Engineer: The site on small ribosomal subunit protein bS6 is mostly helical, and it mixes arginines and glutamates with leucine and methionine. A binder has to accommodate charged and oily groups side by side. Ours is an antibody Fv, with heavy (HC) and light (LC) chains each numbered sequentially.

Target: MKIYETTIIFDPGLEEARINDEVERLSQSIGAAGGEVIEVQRWGKRKLAYNIRKRRDGTYIHIKHKSPPELIGEMDRRFRLNESVLRHLTVLAAKESPRTAEEPGRVAETAAAGAETASTRREIHEP

Starting design: VH: QVQLVQSGAEVKKPGASVKVSCKAFGYTFTSYAIHWVRQAPGQGLEWVGWILPGKGRTNYAQKFQGRVTMTRDTSISTAYMELSRLRSDDTAVYYCARDRGLLGGFDIWGQGTMVTVSS VL: DIQMTQSPSSVSASVGDRVTIACRASESIGKFLNWYQQRPGKAPQLLIYAASSLHSGVPSRFSGSGSGTDFTLTINSLQPEDFATYYCQQDGSLRTTFGGGTKLEIK

Predicted structure:
Amino acid sequence: MKIYETTIIFDPGLEEARINDEVERLSQSIGAAGGEVIEVQRWGKRKLAYNIRKRRDGTYIHIKHKSPPELIGEMDRRFRLNESVLRHLTVLAAKESPRTAEEPGRVAETAAAGAETASTRREIHEP
Amino acid sequence: QVQLVQSGAEVKKPGASVKVSCKAFGYTFTSYAIHWVRQAPGQGLEWVGWILPGKGRTNYAQKFQGRVTMTRDTSISTAYMELSRLRSDDTAVYYCARDRGLLGGFDIWGQGTMVTVSS
Amino acid sequence: DIQMTQSPSSVSASVGDRVTIACRASESIGKFLNWYQQRPGKAPQLLIYAASSLHSGVPSRFSGSGSGTDFTLTINSLQPEDFATYYCQQDGSLRTTFGGGTKLEIK
Repeated sequence: MKIYETTIIFDPGLEEARINDEVERLSQSIGAAGGEVIEVQRWGKRKLAYNIRKRRDGTYIHIKHKSPPELIGEMDRRFRLNESVLRHLTVLAAKESPRTAEEPGRVAETAAAGAETASTRREIHEP
Repeated sequence: QVQLVQSGAEVKKPGASVKVSCKAFGYTFTSYAIHWVRQAPGQGLEWVGWILPGKGRTNYAQKFQGRVTMTRDTSISTAYMELSRLRSDDTAVYYCARDRGLLGGFDIWGQGTMVTVSS
Repeated sequence: DIQMTQSPSSVSASVGDRVTIACRASESIGKFLNWYQQRPGKAPQLLIYAASSLHSGVPSRFSGSGSGTDFTLTINSLQPEDFATYYCQQDGSLRTTFGGGTKLEIK
């Protein structure tokens, strides 16, 4: 079990009830795998750093969760199949040590995921 | 061998209750949701609800709210569905099925339990 | 709840034929649609998940397509064992629902 932070950007036109259904399905799968949802943050509709599928905005959901690593691959597959998901990123929860956070391999790979992801990570680490 | 094995056929009178069991073999029972699906004679599939065997959380189709109760006993890897205040249109085969979770689809089904409600 | 409409309700075809079965959702379900085969007297069996992914052990003559509200199941070169009823199912919401079924009769 590891602690992860998953950020999901939904199509701005997706109904809140459908977003809630997706979050609940993820929570059920995490629980079924022996993990737990630590926190769900709803950041609301926000302007994208650049357009994704001709969208200027997206609805942001952030989930901190304890999950087995193999579930991350299943989540990735589900998000890629969901046409209402504009972007997603899952990272290991940040450690307090700057040295650990600066390890080249992890930071470089995360940065390649996109500017929107980097912005989201910074907001997550603030607490 | 992964399988779900259900209890035997039941004949009930209107107003009674029925409790169908579904025993899991060959996989970790608490890692997958169990759904109940029924099929009236000559008719299609109708979803009844699901249970998460780990914590016992449930969700029922609106049509069955107030009449259905889903439970489980994790010590014997068995799920249960109880339907109360039976009426003749509850006559159906009742299936349990394992939900694959995020991958999607019900990949393992029980053999079905015929419940006949007749006066 | 999301309603699933299947058509046709029944179809007769010969061995070797191509058959297409349609499924329509009352609102968008993305690619979260599954297909099942049910032979007479048997429990349903998963054929296709996520609109187009074949479940393990399913012959390649089965294929699925679609996204959003309109989906199809295609059986190329029908075999005698394909005589069954086929159901679609949406799992885009927590309250999953099934289509009414399509009975395939081989003639």

Analyst: Every structure and every verdict on binding here comes from computation, with no measurement behind it.

Engineer: What does HC L103G, in CDR-H3, do?

Analyst: It is computed to be unfavorable. HC Leu103 only grazes target Arg77, and the glycine version has no reliable pose. So small a contact hardly explains the loss, though glycine may loosen the loop.

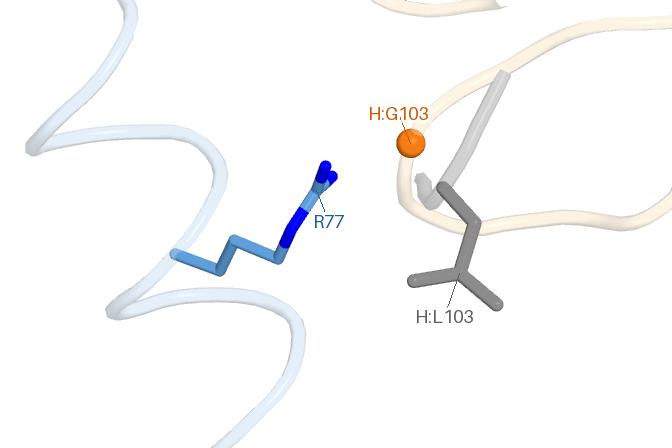
HC L103G overlaid on the earlier pose near target Arg77, with the old side chain gray, the new orange and the target blue. Only one of the repeated predictions is pictured each time, with dashes for its possible hydrogen bonds; the text counts only contacts that most of the models share.

Engineer: And LC F32E, in CDR-L1?

Analyst: That substitution is computed to be unfavorable. LC Phe32 lies against target Arg78 and Asn82. Glutamate could in principle pair with arginine, but it cannot be placed with confidence, which suggests the ring's broad surface matters more.

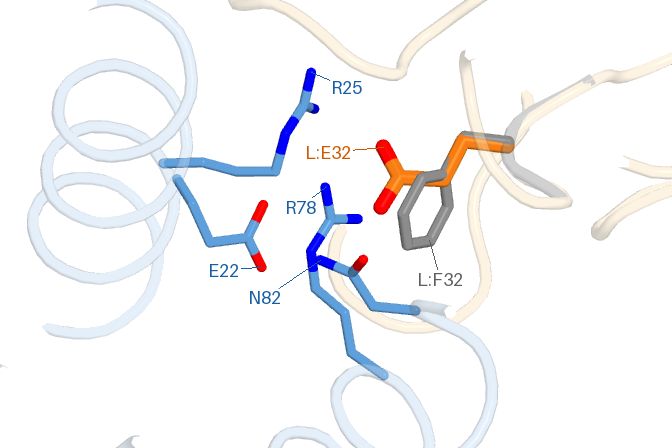
LC F32E on the earlier pose, with target Glu22, Arg25, Arg78 and Asn82.

Engineer: How about HC L102K + LC L94I, in the two CDR3 loops?

Analyst: The pair is computed to be unfavorable. HC Leu102 nestles among target Arg25, Leu26, Ser29, Glu74, Met75 and Arg78, while LC Leu94 rests on target Glu24 and Arg25. The new geometry is uncertain. Burying lysine's charge may be costly, but isoleucine's different branching could contribute.

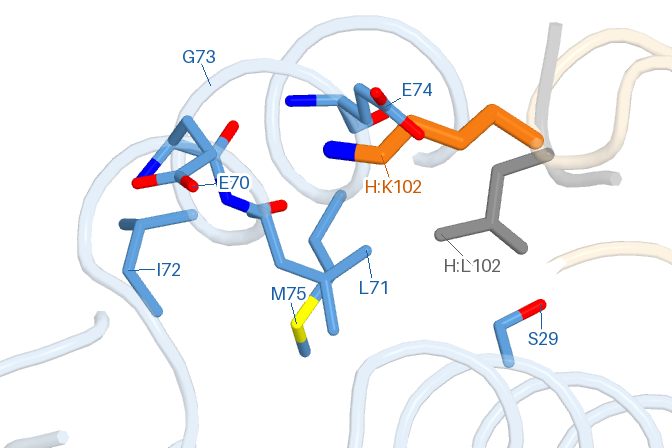
HC L102K on the earlier pose, near target Ser29, Leu71, Glu74 and Met75.

Engineer: What happens with HC L103P?

Analyst: Proline is computed to be unfavorable. Leucine's faint contact with target Arg77 gives way to an unresolved pose. Since both flexible glycine and rigid proline lose ground, the loop may need leucine's bulk or backbone preferences.

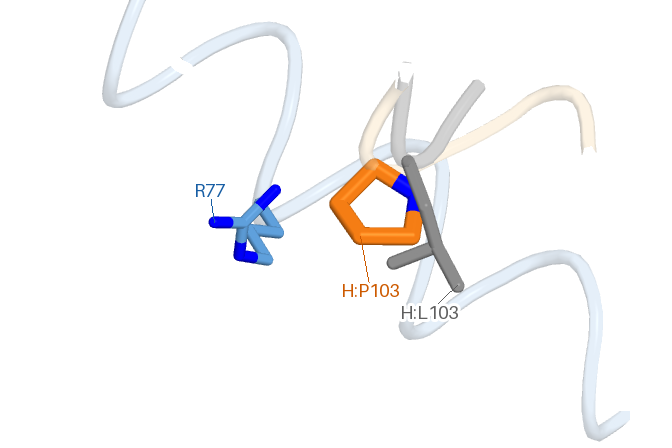
HC L103P on the earlier pose, beside target Arg77.

Engineer: And HC S31F, in CDR-H1?

Analyst: This candidate is computed to be unfavorable. HC Ser31 just reaches target Ala32, and no dependable arrangement emerges for phenylalanine. A large ring may fit this edge poorly, but the contacts leave the cause open.

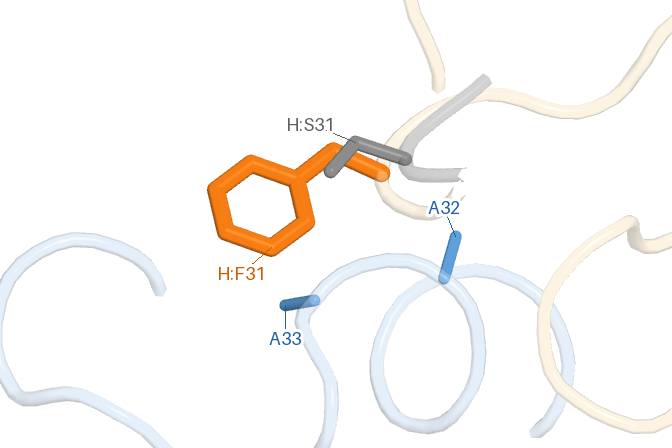
HC S31F with target Ala32 and Ala33.

Engineer: What of HC R57H + HC L102R?

Analyst: Together they are computed to be unfavorable, and the pose is uncertain. HC Arg57, in CDR-H2, forms a salt bridge to target Glu24 that a mostly neutral histidine would struggle to keep. Arginine at HC 102 also brings charge to leucine's partly oily niche. Either could be responsible.

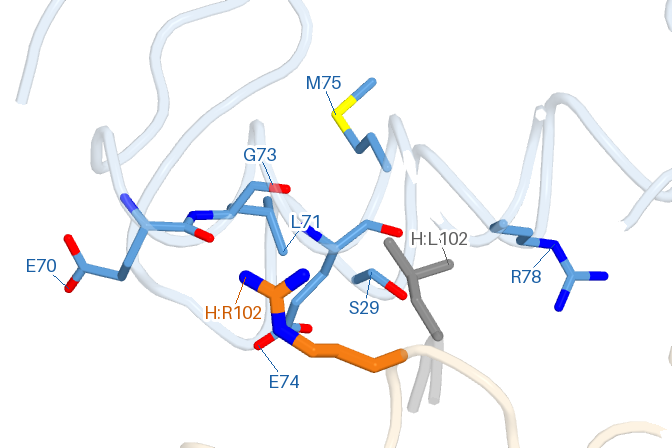
HC L102R on the earlier pose, near target Ser29, Glu74, Met75 and Arg78.

Engineer: How does HC T30V + HC L103E fare?

Analyst: It is computed to be unfavorable, so the starting design remains the running best. HC Thr30, in CDR-H1, skims target Ala32, as HC Leu103 does target Arg77. Neither replacement is reliably positioned, so nothing supports a new salt bridge to that arginine.

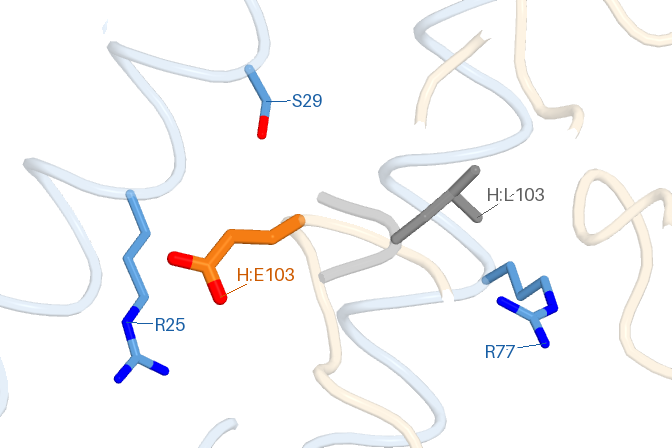
HC L103E with target Arg25, Ser29 and Arg77.

Engineer: And LC D91N, in CDR-L3?

Analyst: That is computed to be favorable and becomes the running best. Both aspartate and asparagine hydrogen-bond through their backbone to target Arg25, so this contact does not explain the gain. Asparagine has a similar shape without the charge, and may be easier to shield from water.

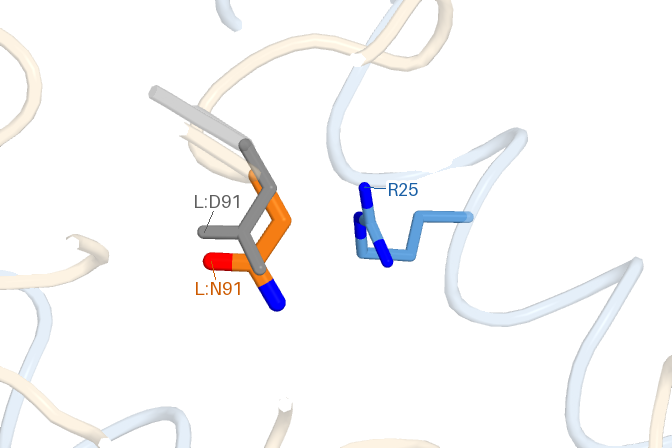
LC D91N with target Arg25.

Engineer: What does HC K55Y, in CDR-H2, give?

Analyst: It is computed to be about neutral. HC Lys55 hardly meets target Gly35, whereas tyrosine hydrogen-bonds to that residue's backbone and leans on target Gly31. The added contacts bring no clear advantage, and lysine stays.

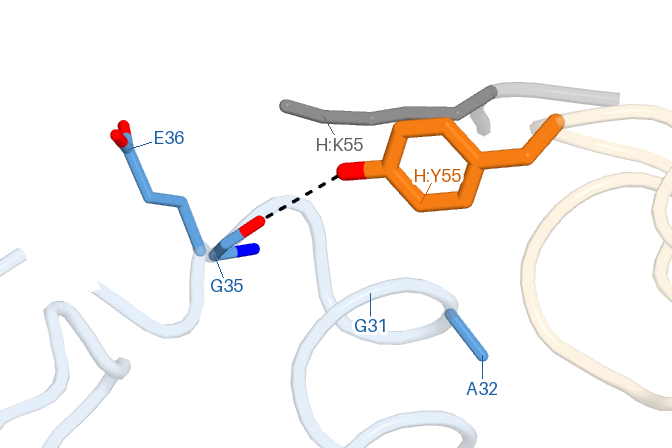
HC K55Y with target Gly31, Ala32, Gly35 and Glu36.

Engineer: And LC A50G, in CDR-L2?

Analyst: The computed result is essentially unchanged. Either residue only brushes target Leu81. LC Lys31 gains a backbone-to-backbone hydrogen bond with that leucine, perhaps offset by glycine's flexibility. The running best keeps alanine.

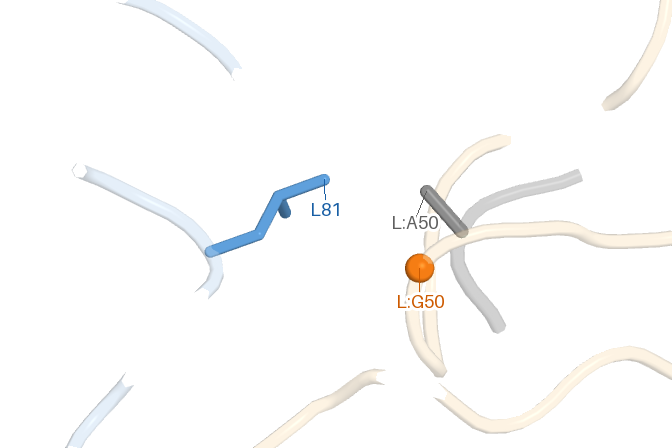
LC A50G with target Leu81.

Engineer: What about HC L102T + LC S93A?

Analyst: This pair is computed to be strongly unfavorable, with no trustworthy pose. Threonine is shorter and more polar than HC Leu102, so it probably fills the niche by target Leu26 and Met75 poorly. LC Ser93, in CDR-L3, bonds to target Arg25 through its backbone. Alanine could do likewise, but losing the hydroxyl may alter the loop.

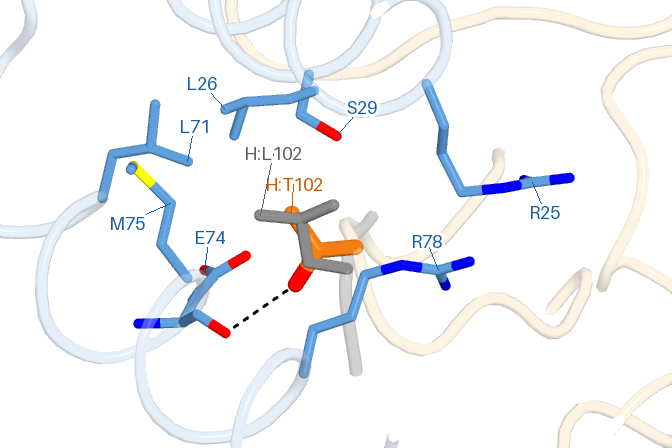
HC L102T among target Arg25, Leu26, Ser29, Glu74, Met75 and Arg78.

Engineer: And HC L103Y + LC G30V?

Analyst: Against the running best, it is computed to be strongly unfavorable. In that design HC Leu103 rests against target Arg77, and LC Gly30, in CDR-L1, scarcely reaches target Glu83. Both replacements add bulk, so crowding is plausible, though their positions are unresolved.

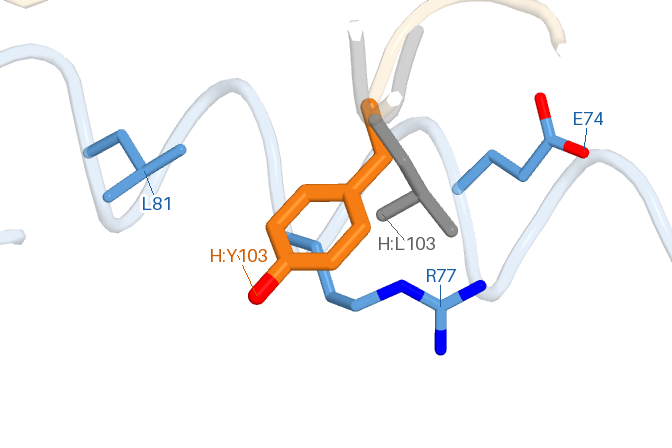
HC L103Y with target Glu74, Arg77 and Leu81.

Engineer: How does HC R57Y + LC Y49F compare?

Analyst: It is computed to be unfavorable, with no settled geometry. Tyrosine cannot reproduce the salt bridge from HC Arg57 to target Glu24. LC Tyr49, in the framework, has only marginal contact with target Arg77 in the running best. The lost charge pair is the likelier cause, but no candidate isolates it.

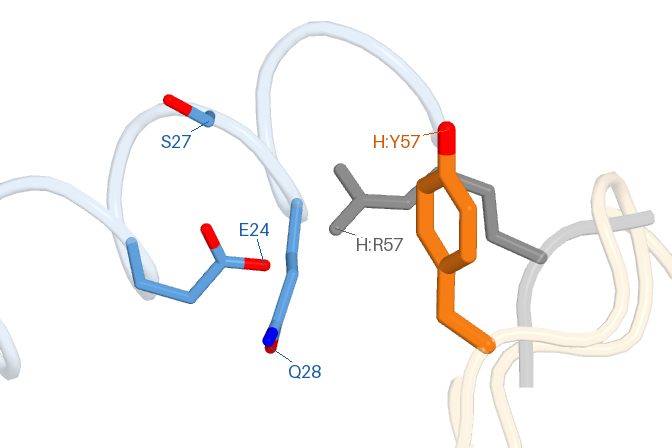
HC R57Y with target Glu24, Ser27 and Gln28.

Engineer: What does LC G30S do?

Analyst: Serine is computed to be favorable and joins LC Asn91 in the running best. Where glycine only grazes target Glu83, serine hydrogen-bonds to its backbone and sits against target Asn82. A small hydroxyl side chain seems well matched to this target loop's polar groups.

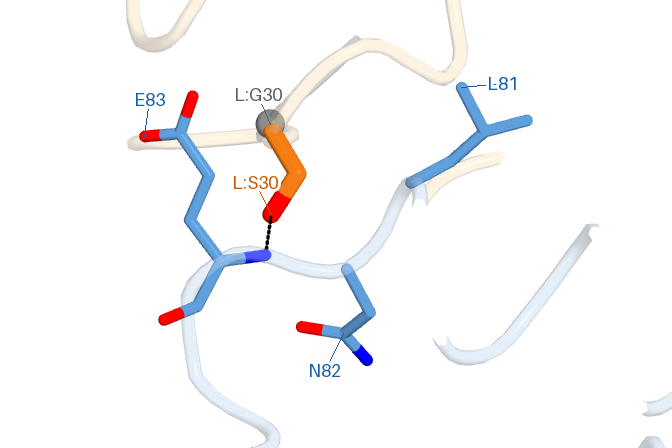
LC G30S with target Leu81, Asn82 and Glu83.

Engineer: And LC G92A + LC L94S, both in CDR-L3?

Analyst: The combination is computed to be unfavorable by a wide margin, and no convincing pose remains. LC Leu94 covers target Asp21, Glu24 and Arg25, while LC Gly92 lightly meets target Arg18 and Arg25. Serine may lose packing against the carbon portions of those charged side chains, and alanine may strain the loop.

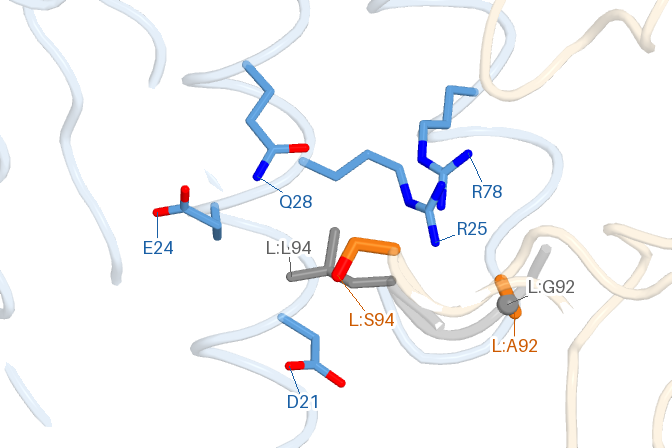
LC G92A + LC L94S on the earlier pose, with target Asp21, Glu24, Arg25, Gln28 and Arg78.

Engineer: What about HC S31K + HC G54N?

Analyst: They are computed to be favorable, and both are carried forward. HC Lys31, like serine, only skims target Ala32. In CDR-H2, HC Gly54 has no lasting contact, but asparagine hydrogen-bonds to the backbone of target Gly31. That bond may help, although the two effects cannot be separated.

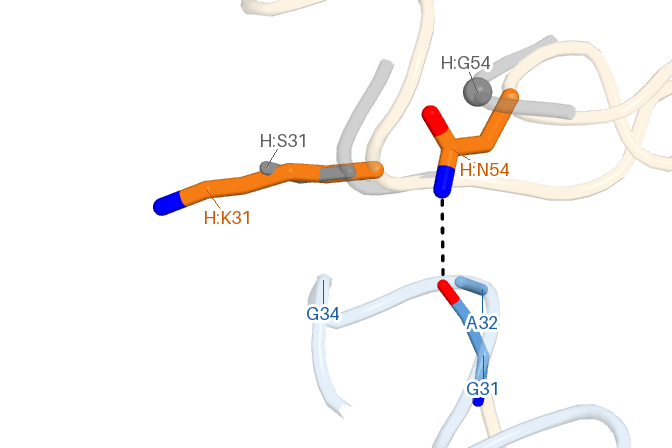
HC S31K + HC G54N with target Gly31, Ala32 and Gly34.

Engineer: And HC N54K + HC K55N?

Analyst: The swap is computed to be roughly neutral, so the running best stands. HC 54 loses its bond to target Gly31, while HC 55, previously without a steady partner, gains one to target Glu24. The changes may cancel.

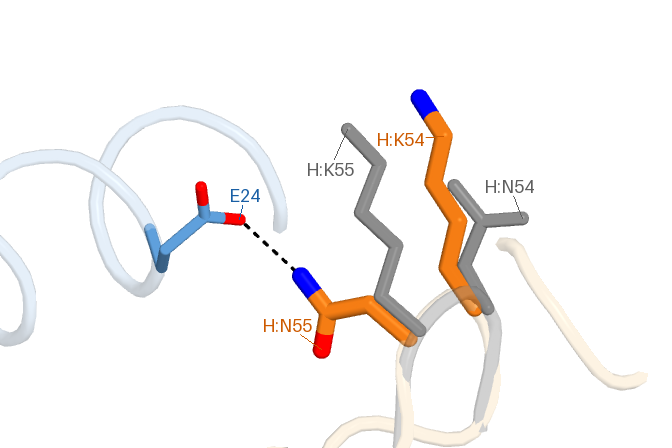
HC N54K + HC K55N near target Glu24, with the old binder overlaid on the new pose.

Engineer: Which design is best overall?

Analyst: The one carrying HC S31K + HC G54N + LC G30S + LC D91N. It is computed to be far more favorable than the start, and its interface is predicted with confidence.

Final design: VH: QVQLVQSGAEVKKPGASVKVSCKAFGYTFTKYAIHWVRQAPGQGLEWVGWILPNKGRTNYAQKFQGRVTMTRDTSISTAYMELSRLRSDDTAVYYCARDRGLLGGFDIWGQGTMVTVSS VL: DIQMTQSPSSVSASVGDRVTIACRASESISKFLNWYQQRPGKAPQLLIYAASSLHSGVPSRFSGSGSGTDFTLTINSLQPEDFATYYCQQNGSLRTTFGGGTKLEIK

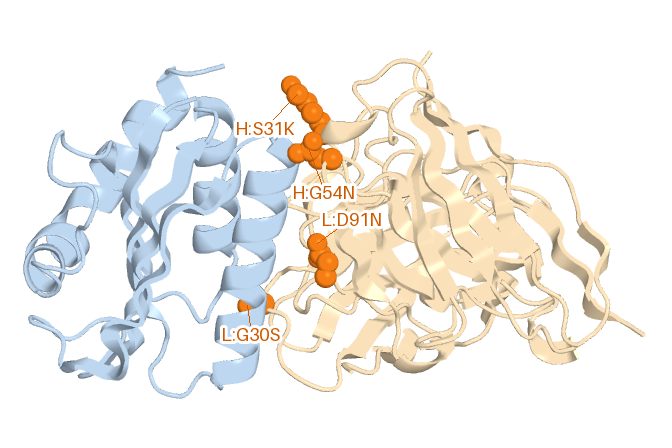
The final complex, with the target pale blue, the binder pale orange and side chains that differ from the start as orange spheres.

Engineer: So what does this target want from a binder?

Analyst: The predictions favor nonpolar packing, even against charged residues. HC Leu102 fills the niche by target Leu26 and Met75, HC Leu103 meets target Arg77, LC Phe32 covers target Arg78, Leu81 and Asn82, and LC Leu94 lies across target Asp21, Glu24 and Arg25. HC Trp50 and Leu52, never varied, rest on target Gln28.

Around that packing, the modelled salt bridges join HC Arg57 to target Glu24 and LC Glu27 to target Arg18, and the backbones of LC 91 and 93 hold target Arg25. The predictions prefer small, neutral polar side chains nearby: asparagine at LC 91, serine at LC 30 and, alongside HC Lys31, asparagine at HC 54.

They disfavor glutamate at LC 32, phenylalanine at HC 31, and glycine or proline at HC 103. Candidates that make HC 102 charged or polar, or replace HC Arg57 or LC Leu94, are also disfavored, though that evidence comes only from paired substitutions.